Single and paired swaps in a nanobody against ribosomal protein L7Ae

The target was ribosomal protein L7Ae from Bacillota.

Target sequence: MQDRILALLGIAARAGKIVSGGFSAEEAVRSRKARLVIIAKDAKNNTIKKFTDKCSFYKIPVCFYGSKDTLGHAVGREDRACVAVTDRGLAESIERLFEDLGKGGCDGNENQ

Starting nanobody, numbered sequentially along the chain: EVQLVESGGGLVQAGGSLRLSCVASGIENSGIIAAWYRQPPGNERDWVATIRFDKTKYADSVKGRFTVSRDNAKNTLYLQMNSLEPEDTATYYCWDKIHNIWGQGTLVTVSS

Predicted structure:
Amino acid sequence: MQDRILALLGIAARAGKIVSGGFSAEEAVRSRKARLVIIAKDAKNNTIKKFTDKCSFYKIPVCFYGSKDTLGHAVGREDRACVAVTDRGLAESIERLFEDLGKGGCDGNENQ
Amino acid sequence: EVQLVESGGGLVQAGGSLRLSCVASGIENSGIIAAWYRQPPGNERDWVATIRFDKTKYADSVKGRFTVSRDNAKNTLYLQMNSLEPEDTATYYCWDKIHNIWGQGTLVTVSS
């Protein structure tokens, strides 16, 4: 497997550090259990708006990556429009990968 | 094939106006979270403006003079630049956050 971001998501899922599914992921954000949210690039517009607004409010980083299919597969599920990483260390490792791979970083704030 | 193409740059006298366009092709959710950046000759790329859904933000140096907007039907992001100053001379780039892609840039030269 060549995709380092999806591989780390798989590791997080096997460690029980992934919350996925729309209702469960929203609750993880609202309760601040989520440390990073990844949204599929083909997620529906209302899903993208909902999670970017909530994550901005709760100061949780958001990254865009993959598709509903590839995110779902990486975490051992069917299609997933978003996944929340609940482990701080794994979330930080994934954020660093985004920066290192030129993916633009993850942003939890509205400034830029 | 995923592309952003800027256009509308050119030579203009100080006090003039230009409208830049950024057209996205073949991209789901393009332009809904996007930004304009500029790179003055010999300098680093600087943030100019961001659009996120219907919310906009601007760098202090362009507030009141520049307006970012989006036409969803044409899949086009615009930057209206008014009251141009020589300091606005730069190559202007659009950036799509969801796909983390940049356009090729369009040169704006503002003469005294």

All structures and binding outcomes here were predicted by a computer model, not measured.

The first variant carried Asn29Leu in the nanobody's CDR1. Asn29 had hydrogen-bonded to the backbone of target Lys41 and Ala43 and rested against Ile48. The variant scored about level with the starting design and was not kept. Leucine made no lasting contact, but binder Glu28 also no longer sat near the like charge of target Asp42, which may have offset the lost bonds.

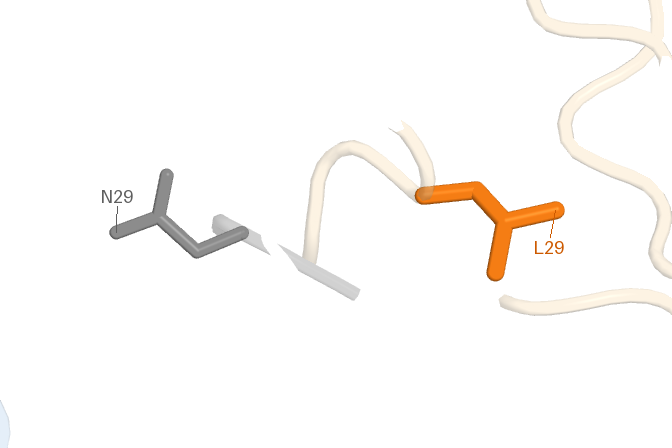
Asn29Leu, with the old binder laid onto the new pose, the old side chain gray and the new one orange; target residues, blue in other close-ups, are too distant to appear. Here and below, any dashes link polar atoms that lie close in one sampled model; some don't hold up in repeat predictions, and the text doesn't count them.

Ile98Phe changed a CDR3 residue that nestled against target Lys41, Ile48 and Phe64. This variant was predicted to bind far worse, and the model could not place it reliably. The rigid aromatic ring probably did not fit the space that isoleucine had filled.

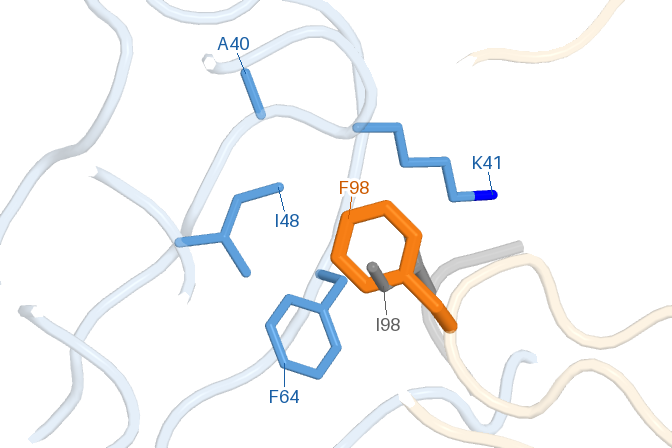
Ile98Phe beside target Ala40, Lys41, Ile48 and Phe64.

Asn29Trp replaced the asparagine bonded to the target backbone with a large aromatic residue. Predicted binding was essentially unchanged, and the swap was dropped. Like leucine, tryptophan found no steady partner, and the close approach of binder Glu28 to target Asp42 disappeared, suggesting the same trade.

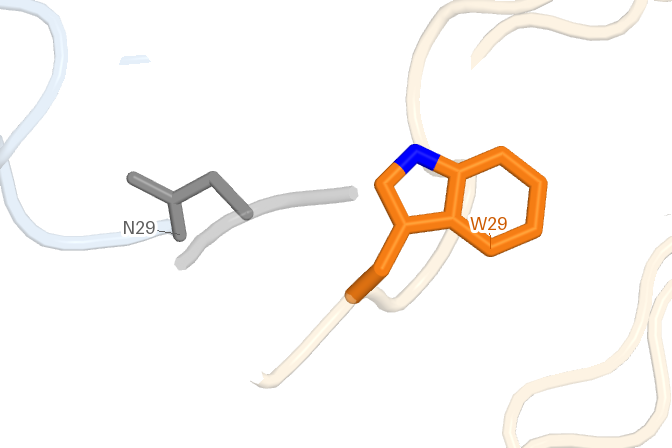
Asn29Trp, with the old binder laid onto the new pose and no target residue near enough to draw.

Phe53Arg put a positive charge in CDR2, where the phenyl ring had lain against Ile48 and Lys49 on a target helix. By the model, the variant was much less likely to bind. No dependable arrangement of the complex emerged. The ring had probably covered the isoleucine and the hydrocarbon stem of the lysine, a surface poorly suited to a charged group.

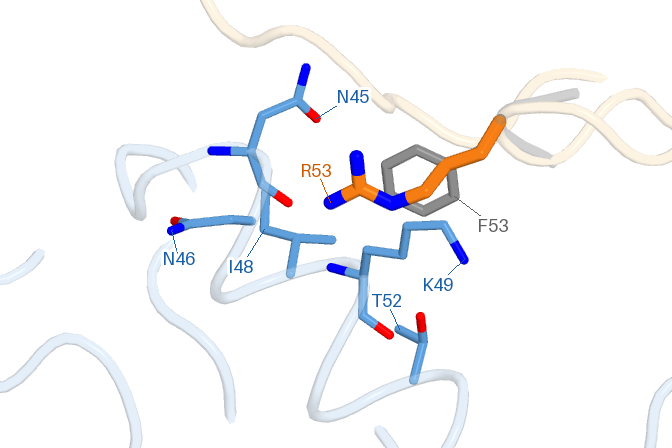
Phe53Arg laid onto the earlier pose, with target Asn45, Asn46, Ile48, Lys49 and Thr52.

Ile33Thr altered a CDR1 residue that only grazed target Ile48, Thr52 and Phe64. The variant scored below the starting design, and its position on the target became uncertain. Threonine is branched like isoleucine but carries a hydroxyl, which may have been costly to shield from water beside this largely nonpolar patch.

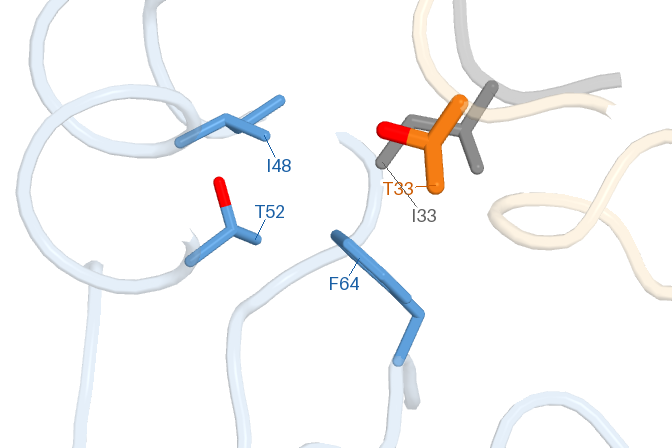
Ile33Thr with target Ile48, Thr52 and Phe64.

Phe53Asp and His99Asp were made together. Phe53 had leaned on target Ile48 and Lys49, and His99, in CDR3, on target Lys41. The pair was predicted to bind far more weakly, with no convincing docked structure. Aspartate can pair with lysine, but any such attraction apparently failed to repay the lost packing. This variant alone could not divide the blame between the swaps.

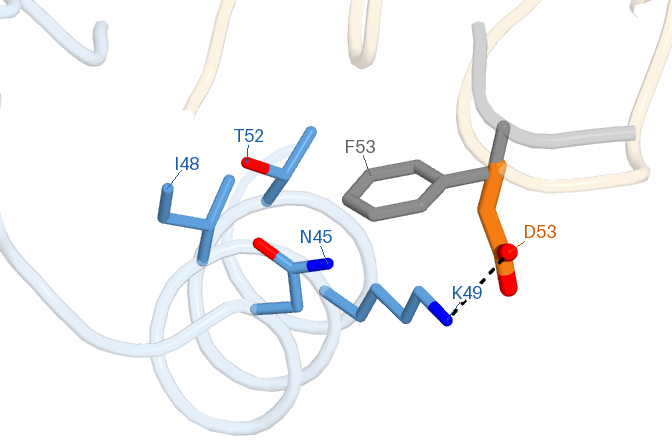
Phe53Asp from the paired swap, with target Asn45, Ile48, Lys49 and Thr52.

Ile98Glu introduced an acid where isoleucine had touched target Lys41, Ile48 and Phe64. The modelled interface deteriorated sharply, leaving no trustworthy placement. Despite the nearby lysine, burying a carboxylate against hydrophobic side chains was probably too costly.

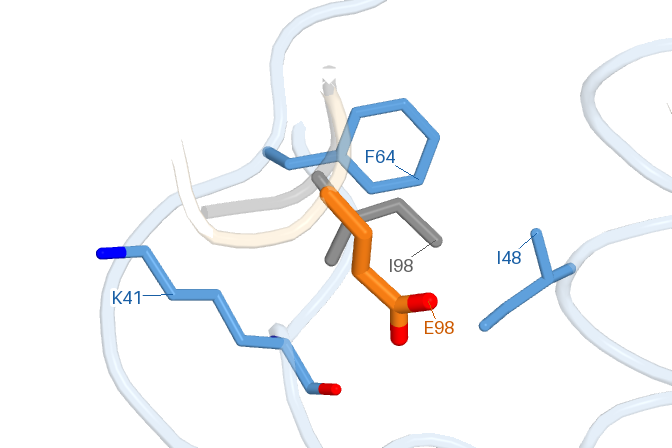
Ile98Glu laid onto the earlier pose, with target Lys41, Ile48 and Phe64.

Phe53Asp was then made alone, again removing the ring that covered target Ile48 and Lys49. It scored far below the starting design and could not be docked with confidence. This swap was therefore enough for a large loss, likely through the missing nonpolar contact, while the effect of His99Asp remained unknown.

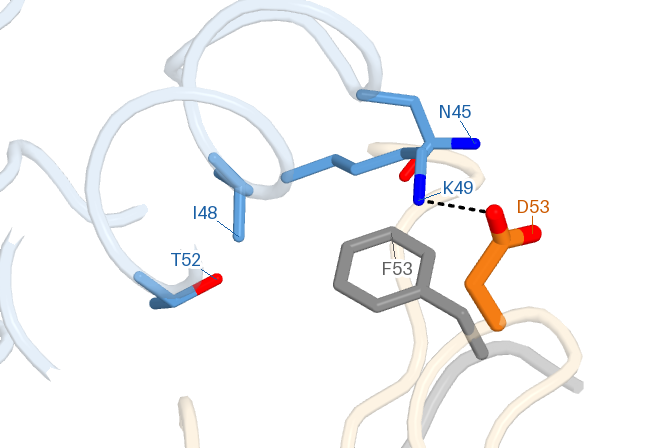
Phe53Asp alone, with target Asn45, Ile48, Lys49 and Thr52.

Phe53Lys placed a flexible, positive side chain at the same contact with target Ile48 and Lys49. Predicted binding was much weaker, and the model found no reliable binding mode. Since both signs of charge had fared badly, loss of hydrophobic packing was a better explanation than repulsion from target Lys49 alone. The starting sequence remained the best design so far.

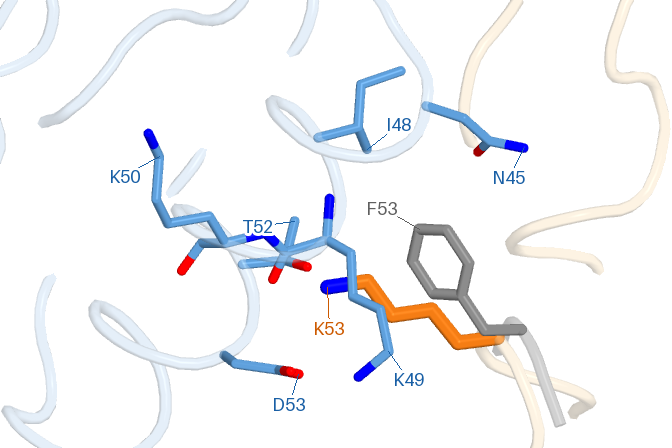
Phe53Lys laid onto the earlier pose, with target residues including Ile48, Lys49 and Asp53.

Gly31Leu and Ile33Val came together in CDR1. Gly31 had made no steady target contact, while Ile33 had brushed target Ile48, Thr52 and Phe64. The variant was predicted to bind better and became the best design so far. Leu31 still had no steady partner, and Val33 lightly touched target Ile48 and Phe64.

The new contacts appeared in CDR2, where binder Phe53 reached target Asn45 and binder Lys55 formed a salt bridge with target Asp53. Binder Arg52 exchanged its hydrogen bond to target Thr52 for packing against it. The swaps may have adjusted how the loops sat on the helix, though neither could be credited separately. Unlike the similarly sized threonine, valine kept position 33 nonpolar.

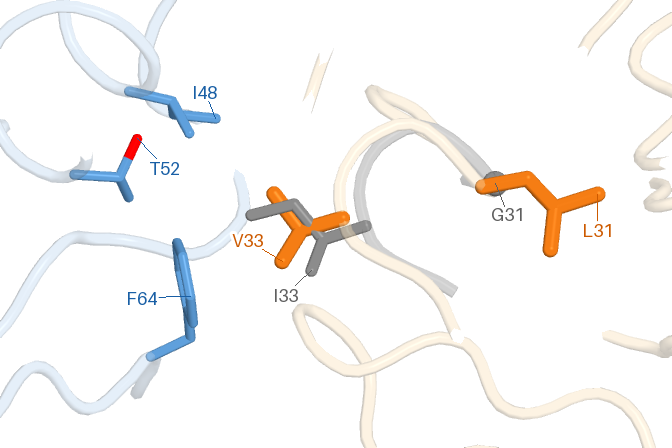
Gly31Leu and Ile33Val, with target Ile48, Thr52 and Phe64.

On that background, Lys97Arg changed a CDR3 residue lying against Phe64 in a target strand. The modelled interface improved, and the swap was carried forward. Arginine kept the contact and added hydrogen bonds to the backbone of target Val62 and Asp107. With the charge unchanged, the gain probably came from its broad guanidinium group, which can donate hydrogen bonds in several directions.

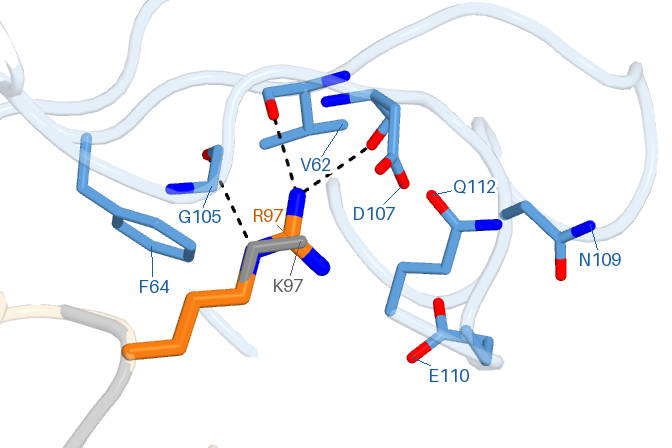
Lys97Arg among target residues including Val62, Phe64, Gly105 and Asp107.

Trp95Asp replaced a CDR3 tryptophan that had no persistent contact with the target. By the model, this variant was far less likely to bind than the best design so far. Asp95 skimmed target Lys103 and Gly104, and the nanobody shifted. Binder Asn29 traded its backbone bonds to target Lys41 and Ala43 for a hydrogen bond to Asn45. Binder Arg52 lost its packing on target Thr52 and gained a salt bridge to Asp107, while binder Trp47 met target Glu110. The tryptophan had probably supported the shape of the binding surface from within the nanobody.

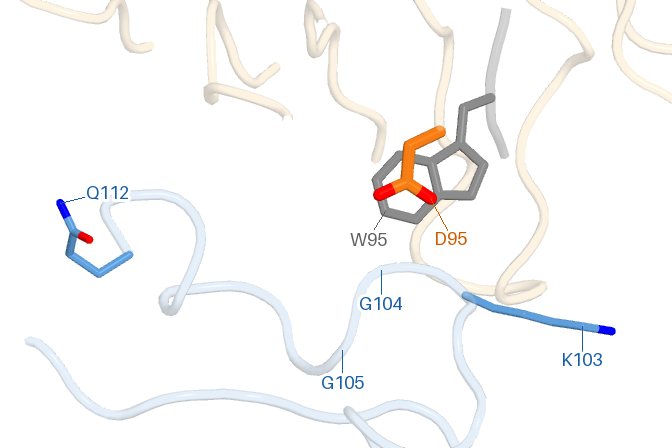
Trp95Asp with target Lys103, Gly104, Gly105 and Gln112.

Phe53Leu exchanged the ring, by now touching target Asn45, Ile48 and Lys49, for a smaller hydrophobic group. The variant scored about the same as the best design so far and was not adopted. Leucine held the same partners, although binder Ile98 lost its contact with target Ile48. Position 53 thus seemed to need nonpolar bulk more than aromaticity.

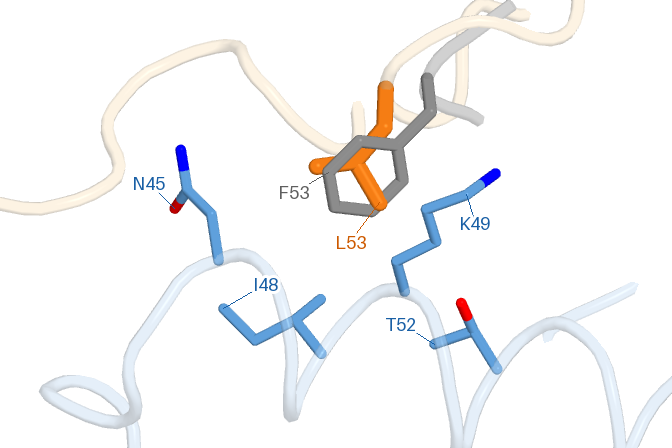
Phe53Leu with target Asn45, Ile48, Lys49 and Thr52.

Lys55Arg and Arg97Gly were combined next. Lys55 had paired with target Asp53, while Arg97 had lain on target Phe64 and bonded to the backbone of Val62 and Asp107. The variant was predicted to bind far worse. Arg55 held no steady contact, and Gly97 scarcely reached target Phe64 and Gly105. Binder Arg52 also lost its packing on target Thr52 and its salt bridge to Asp53, and binder Phe53 parted from target Asn45. Removing the side chain at 97 was a plausible cause, but Lys55Arg could also have contributed.

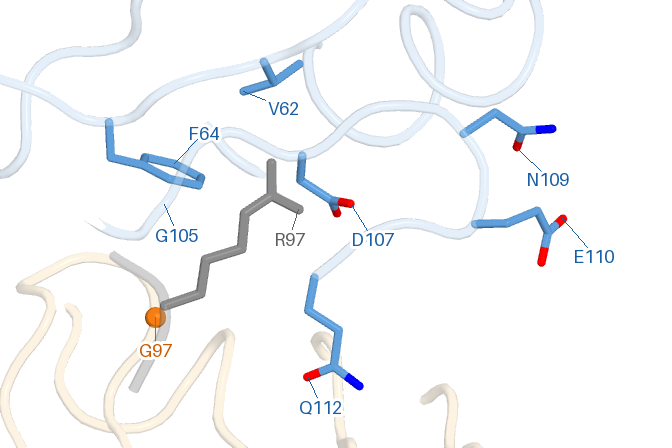
Arg97Gly from the paired swap, with target residues including Val62, Phe64, Gly105 and Asp107.

Glu28Ile removed a CDR1 acid that had no stable contact at this stage, though in the starting design it had sat near target Asp42. The variant was predicted to bind more tightly and became the best design so far. Ile28 settled against Asp42, and binder Asn29 gained a hydrogen bond to target Asn45. An uncharged side chain could presumably approach the acidic residue more easily than glutamate could.

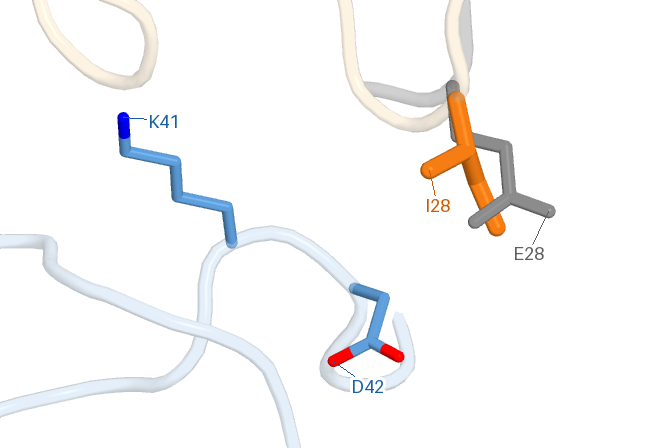
Glu28Ile with target Lys41 and Asp42.

Ile98His put a polar ring where isoleucine met target Lys41, Ile48 and Phe64. The variant scored far below the best design so far, and its placement was unreliable. Taken with phenylalanine and glutamate, histidine suggested that this site demanded both nonpolar character and a compact aliphatic shape.

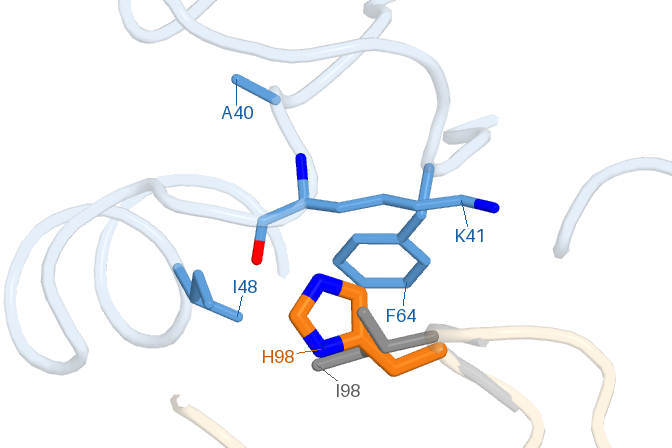
Ile98His with target Ala40, Lys41, Ile48 and Phe64.

The best design overall carried Glu28Ile, Gly31Leu, Ile33Val and Lys97Arg. It was predicted to bind far better than the starting nanobody, with moderate confidence in the modelled interface.

Final sequence: EVQLVESGGGLVQAGGSLRLSCVASGIINSLIVAAWYRQPPGNERDWVATIRFDKTKYADSVKGRFTVSRDNAKNTLYLQMNSLEPEDTATYYCWDRIHNIWGQGTLVTVSS

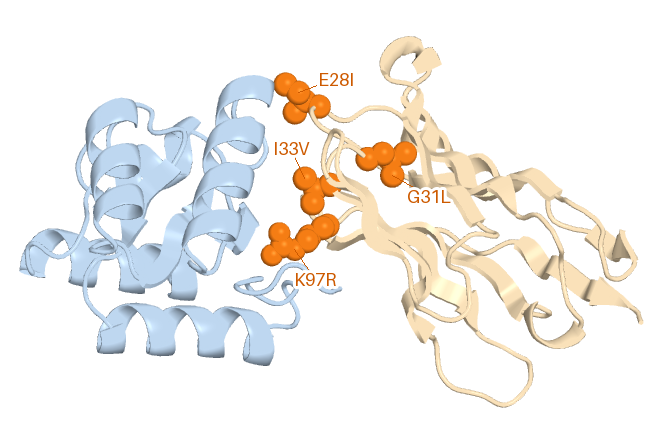
The final complex, with the target pale blue, the binder pale orange and the side chains that differ from the start as orange spheres.

Overall, the predictions favored a binder that covered target Ile48 and Phe64 with well-fitted nonpolar side chains: isoleucine at 98, phenylalanine or leucine at 53, and valine at 33, which was tested only alongside leucine at 31. Around that core they favored isoleucine at 28 against target Asp42, and arginine at 97, which in the final model bonded to the backbone of target Val62 and Gly105. Salt bridges joined binder Arg52, Asp54 and Lys57 to target Asp53, Lys49 and Glu110, respectively, although no swap tested those positions. Binder Asn29 supplied hydrogen bonds but had been replaceable in the starting design. The predictions disfavored a charge of either sign at binder position 53, a ring or an acid at 98, polar threonine at 33, aspartate in place of Trp95, and glycine at 97 combined with arginine at 55.